The target is a bacterial O-acetyl-ADP-ribose deacetylase, possibly a single domain of the enzyme. Its binding site combines helices, a β-strand and adjoining loops, with hydrophobic and charged side chains close together. The binder is a nanobody of 126 residues.

Target sequence: MLEACRRLGGCPTGEARLTEGYLLPARYVIHTVGPVWQGGDCGEPALLAACYRNSLALAARQGVASIAFPAISCGVYGYPLEAACALAVTTLRHWLSGCDHPLLEVRLVAFDALALRAYQRALEA

Starting nanobody: QVQLVESGGGSVQAGGSLRLSCAASGNTSSISAIGWFRQAPGKEREGVAALSRHLGITYYADSVKGRFTVSLDNAKNTVYLQMNSLKPEDTALYYCAANVSLSFIFSAPEGRYDYWGQGTQVTVSA

All structures and outcomes here are computed, based on predicted interfaces rather than measurements. Numbering runs sequentially along each chain and follows no antibody scheme.

In the starting model, binder CDR3 residues L102, F104 and F106 form backbone hydrogen bonds with target L108, V106 and L104, respectively, much as paired strands do. CDR2 rests against target helix residues R93, S97 and L123. Each mutant is made from, and compared with, the best design so far, called the parent.

Q: Is H54L/F106W bad news for binding?

A: Yes, predicted binding suffers. In the parent, binder H54 touches target L123 and has a backbone hydrogen bond with R93, while binder F106 lies against target L96, H101 and L104. The mutant cannot be placed reliably, so its contacts are unknown. Tryptophan may be too bulky beside the target loop, but either replacement could be responsible. Neither is kept.

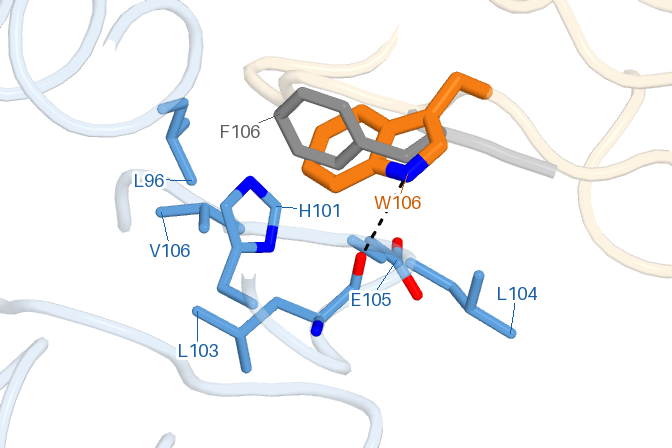
Binder F106W near target L96, H101 and L104, with the old side chain gray, the new one orange and target residues blue. Only one of the repeated predictions is pictured each time, with dashes for its possible hydrogen bonds; the description keeps to bonds found in a majority of the models.

Q: How does F104Y/R112N stack up against the parent on binding?

A: It is predicted to fall far behind. Binder F104 normally sits among hydrophobic target residues L92, L96, V106 and L123, where tyrosine's hydroxyl could be costly to bury. Binder R112, also in CDR3, forms a salt bridge with target E105 that neutral asparagine cannot make. No dependable bound structure emerges, and the two effects cannot be separated. The parent stays.

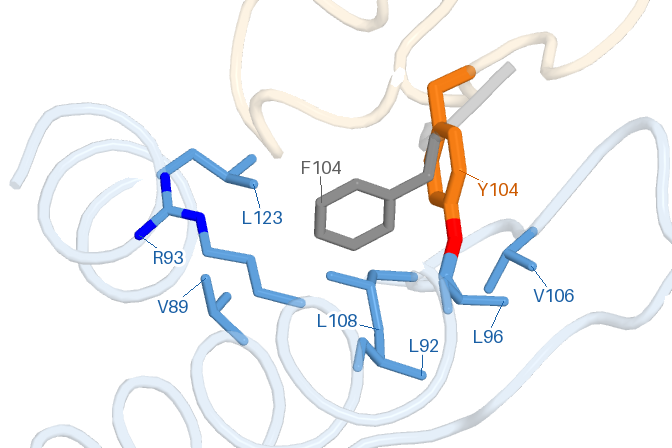
Binder F104Y among target L92, L96, V106 and L123.

Q: Is the L102W mutant worse at binding the target than the parent?

A: Yes, it is predicted to be far worse and is dropped. Binder L102 fits against target L108 on the strand and L116 and Y119 on a helix. The mutant's position on the target is uncertain, but a reasonable inference is that tryptophan's broad, rigid rings overfill a space that suits leucine.

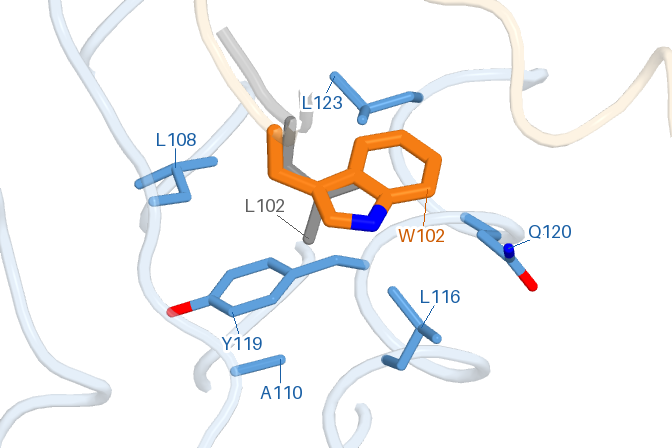
Binder L102W beside target L108, L116 and Y119.

Q: Would H54Y/F106I help or hurt the interaction?

A: It helps, according to the prediction. Binder Y54 preserves histidine's contacts with target R93 and L123. Binder I106 keeps the backbone bond to target L104 and the contacts with H101 and L104, while trading L96 for L103 and E105. Elsewhere, binder L55 gains target L96, and binder F104 gains target V89. The smaller isoleucine may let its neighbors settle closer, though tyrosine could contribute too. This mutant becomes the parent.

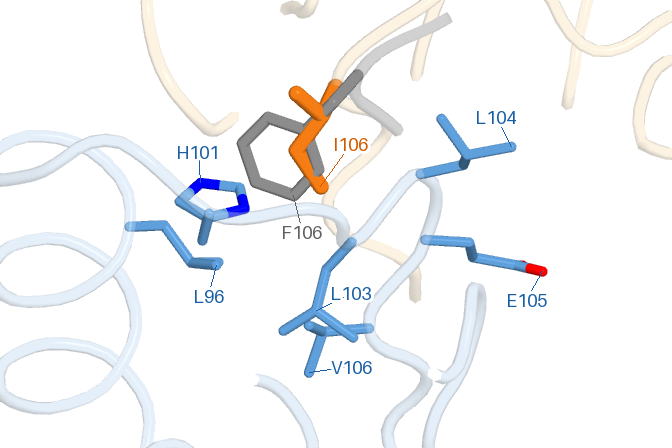
Binder F106I beside target H101, L103, L104 and E105.

Q: Would Y54V/F104L strengthen the binder's grip?

A: No, the predicted grip is much weaker, and the parent stands. Both replacements exchange an aromatic ring for a smaller aliphatic side chain. Binder Y54 normally meets target L123, and binder F104 spans target V89, L92, R93, L96, V106 and L123. Shorter side chains might leave this surface poorly covered, but there is no trustworthy model of the complex to check.

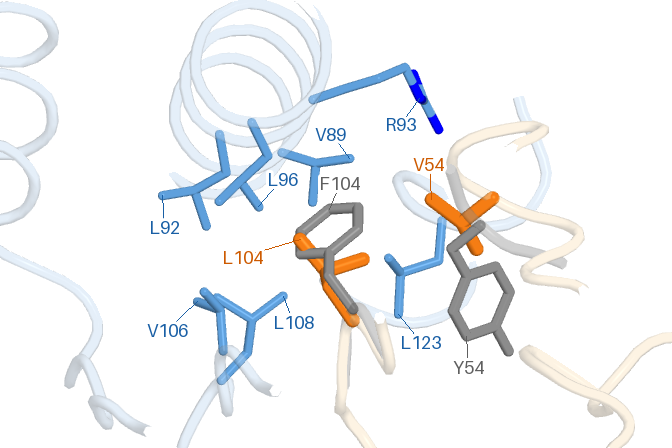
Binder Y54V/F104L near target V89, R93, V106 and L123.

Q: Should I expect S103T/F104V to leave binding intact, or change it?

A: Expect a large change for the worse. Binder S103, in CDR3, hydrogen-bonds to target E105, and threonine retains the hydroxyl while adding a methyl group. Valine at binder 104 has much less reach than phenylalanine and may leave the hydrophobic pocket underfilled. This is tentative, since the replacements come together and the mutant has no reliable placement. Both are discarded.

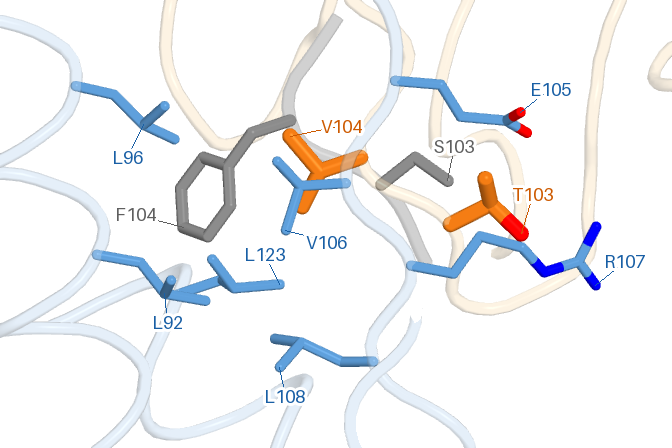
Binder S103T/F104V near target L92, L96, E105 and V106.

Q: Is P109R/R112L bad news for binding?

A: No, it is good news: predicted binding rises. In CDR3, binder R109 touches target L104 as proline does. Binder L112 gives up the salt bridge to target E105 but still touches that residue, and now reaches target L104. It also removes a positive charge from beside target R107. Binder I106, meanwhile, regains target L96 and leaves E105. Less repulsion and more hydrophobic contact may outweigh the lost salt bridge, although neither replacement is tested alone. Both carry forward.

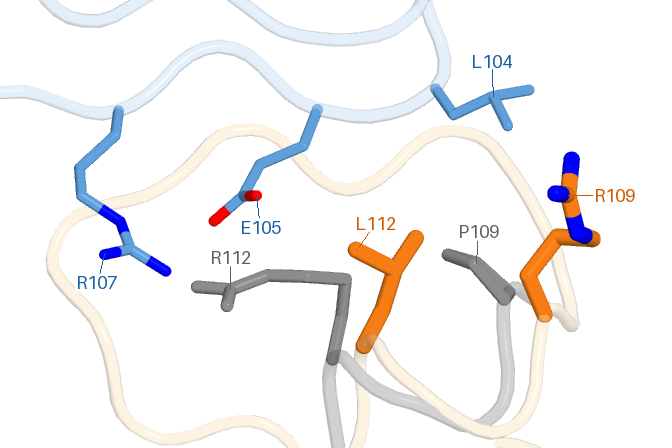
Binder P109R/R112L beside target L104, E105 and R107.

Q: How does F104L alone compare with this parent on binding?

A: It lands far behind in the prediction. The new leucine retains the backbone bond to target V106 and contacts with L92, L96 and V106, but no longer reaches V89, R93 or L123. Binder L102 picks up target L123, evidently without making up the loss. This single replacement suggests that hydrophobicity is not enough and that the pocket needs the ring's size and shape. Binder F104 stays.

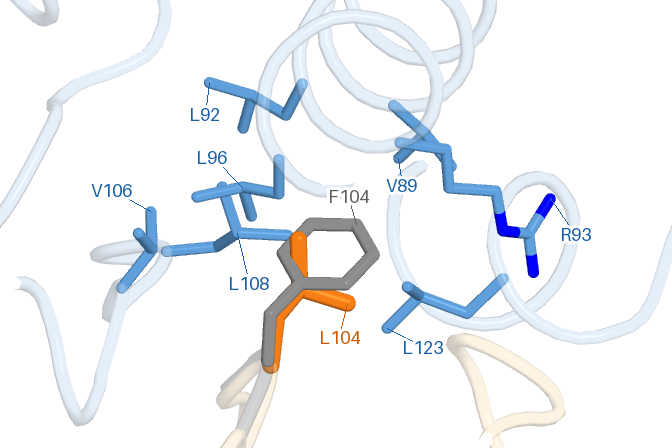
Binder F104L among target V89, L92, R93, L96, V106 and L123.

Q: Is I57S/G111S worse at binding than the parent?

A: No, predicted binding is about equivalent. In CDR2, the shorter serine loses the contact that binder I57 makes with target S97, suggesting that this contact matters little. Binder position 111, in CDR3, has no consistent target contact as either glycine or serine. The parent is retained.

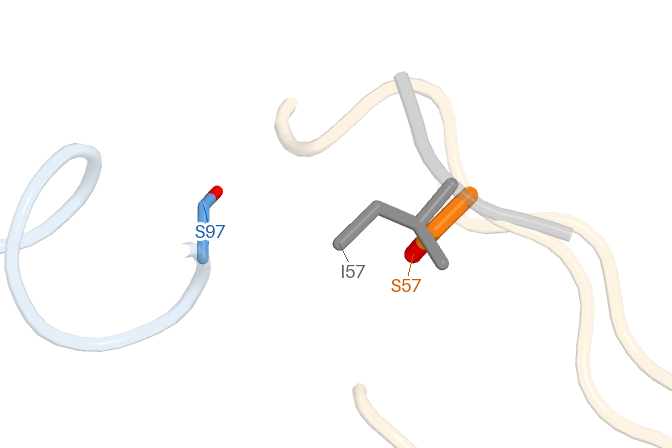
Binder I57S near target S97.

Q: Would L102F/S103H help or hurt the interaction?

A: It hurts the modelled interaction badly. Binder F102 touches target L116, Y119 and L123 but loses both the packing and the backbone bond with L108. Binder H103 lies against target R107, without serine's hydrogen bond to E105. Binder F104 also loses target R93, and binder L112 loses target L104. Together, the larger side chains appear to pull CDR3 out of alignment with the strand. Neither is kept.

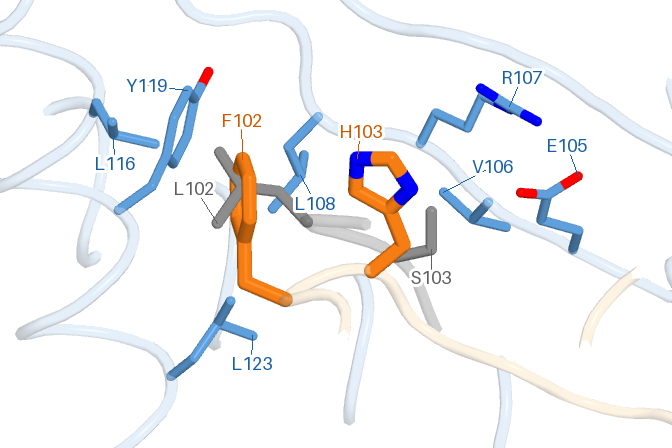
Binder L102F/S103H near target E105, R107, L108 and Y119.

Q: Would G111S alone strengthen the grip?

A: No, computed binding stays roughly where it was, and the parent is unchanged. Neither residue at binder 111 engages the target steadily. Taken with I57S/G111S, this suggests that each of those replacements is close to neutral.

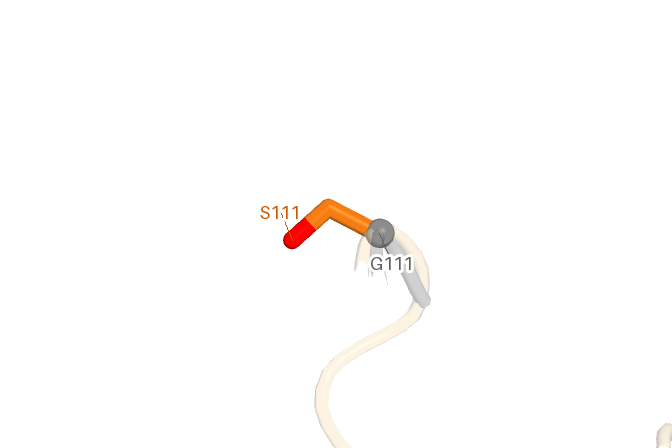
Binder G111S, with no target residue close enough to be drawn.

Q: Should I expect N99D/I105T to leave binding intact, or change it?

A: Expect a change for the worse. Binder N99, in CDR3, only grazes target E105, and aspartate puts a negative charge near that glutamate. Binder I105 rests on target E105, whereas threonine merely brushes it and target L104. Binder S103 loses its hydrogen bond and contact with target E105 and meets R107 instead, while binder I106 loses target H101. Repulsion and looser packing may both contribute. The pair is dropped.

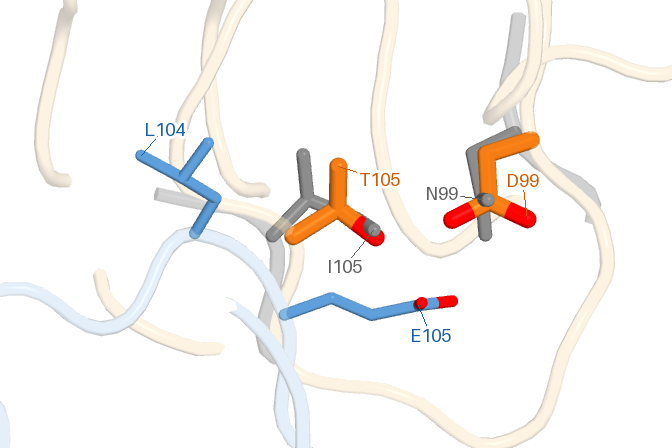
Binder N99D/I105T beside target L104 and E105.

Q: Does S103D/F104L spell bad news for binding?

A: Yes, predicted binding suffers greatly, so the parent stays. The mutant has no well-defined position on the target. Aspartate at binder 103 would replace a hydrogen-bond partner of target E105 with a like charge. However, F104L is already very damaging alone, so any added cost from aspartate is unknown.

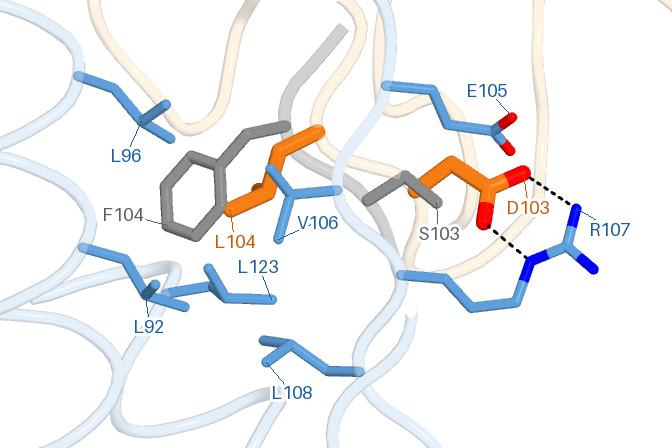
Binder S103D/F104L near target L92, L96, E105 and V106.

Q: How does S107G stack up against the parent on binding?

A: It comes out ahead in the prediction and becomes the parent. Glycine removes the contact between binder S107, in CDR3, and target L104. Binder I106 also loses target L96, and binder L112 loses target E105. These losses do not explain the gain. Glycine might allow a less strained turn, but that is conjecture.

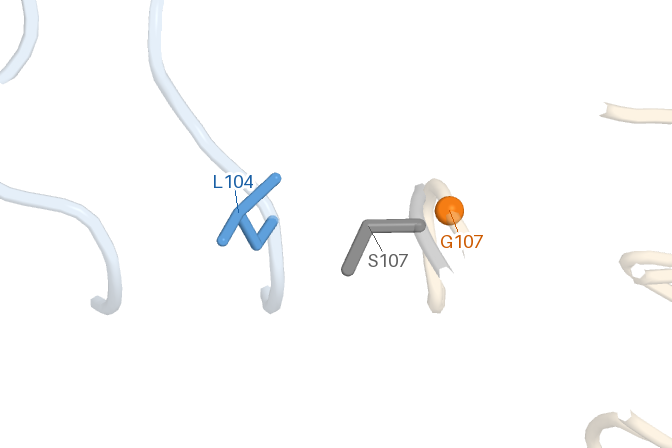
Binder S107G beside target L104.

Q: Is S29F/Y54K worse at binding than the parent?

A: Yes, it is predicted to be worse and is not kept. In CDR1, binder F29 lies against target E124, which serine only skims, and binder L112 regains target E105. Binder K54 retains the backbone bond with target R93 but loses L123. Losing the ring against this leucine may outweigh the added contacts, though either replacement could be at fault.

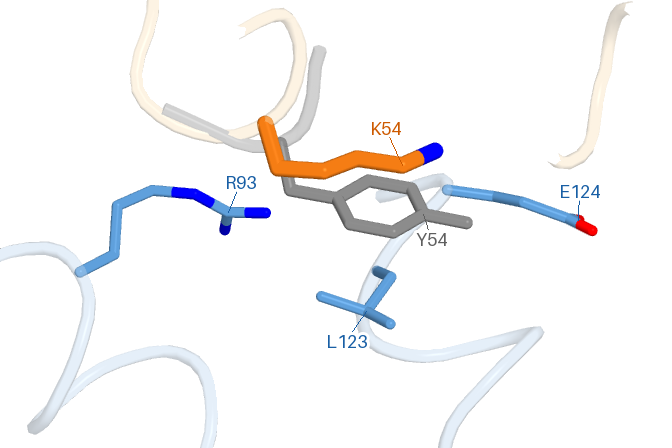
Binder Y54K near target R93, L123 and E124.

The best design overall carries H54Y/F106I/S107G/P109R/R112L and is predicted to bind far better than the starting nanobody. Its interface is modelled with confidence and includes a salt bridge between binder R53 and target E124.

Final nanobody: QVQLVESGGGSVQAGGSLRLSCAASGNTSSISAIGWFRQAPGKEREGVAALSRYLGITYYADSVKGRFTVSLDNAKNTVYLQMNSLKPEDTALYYCAANVSLSFIIGAREGLYDYWGQGTQVTVSA

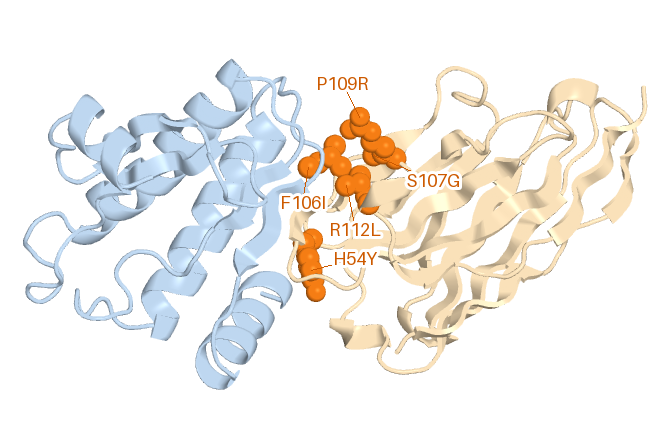
The final complex, with the target pale blue, the binder pale orange and side chains that differ from the start shown as orange spheres.

For this target, the predictions favor a CDR3 whose positions 102, 104 and 106 pair with the backbone of target L108, V106 and L104. The clearest side-chain preferences are phenylalanine at binder 104, filling the pocket between strand and helices, and leucine at binder 102, against target L108, L116 and Y119. Evidence from paired replacements supports serine at binder 103 to hydrogen-bond with target E105, isoleucine at binder 106 along the target loop, and tyrosine at binder 54 against target L123. Binder R109 and L112 are favored together around target L104. Glycine is preferred to serine at binder 107, while binder 57 and 111 tolerate serine.

The predictions argue against shrinking binder 104 or putting large rings at binder 102. Less certainly, they discourage a hydroxyl on the ring at binder 104, tryptophan at binder 106, loss of the ring at binder 54, and negative charge near target E105.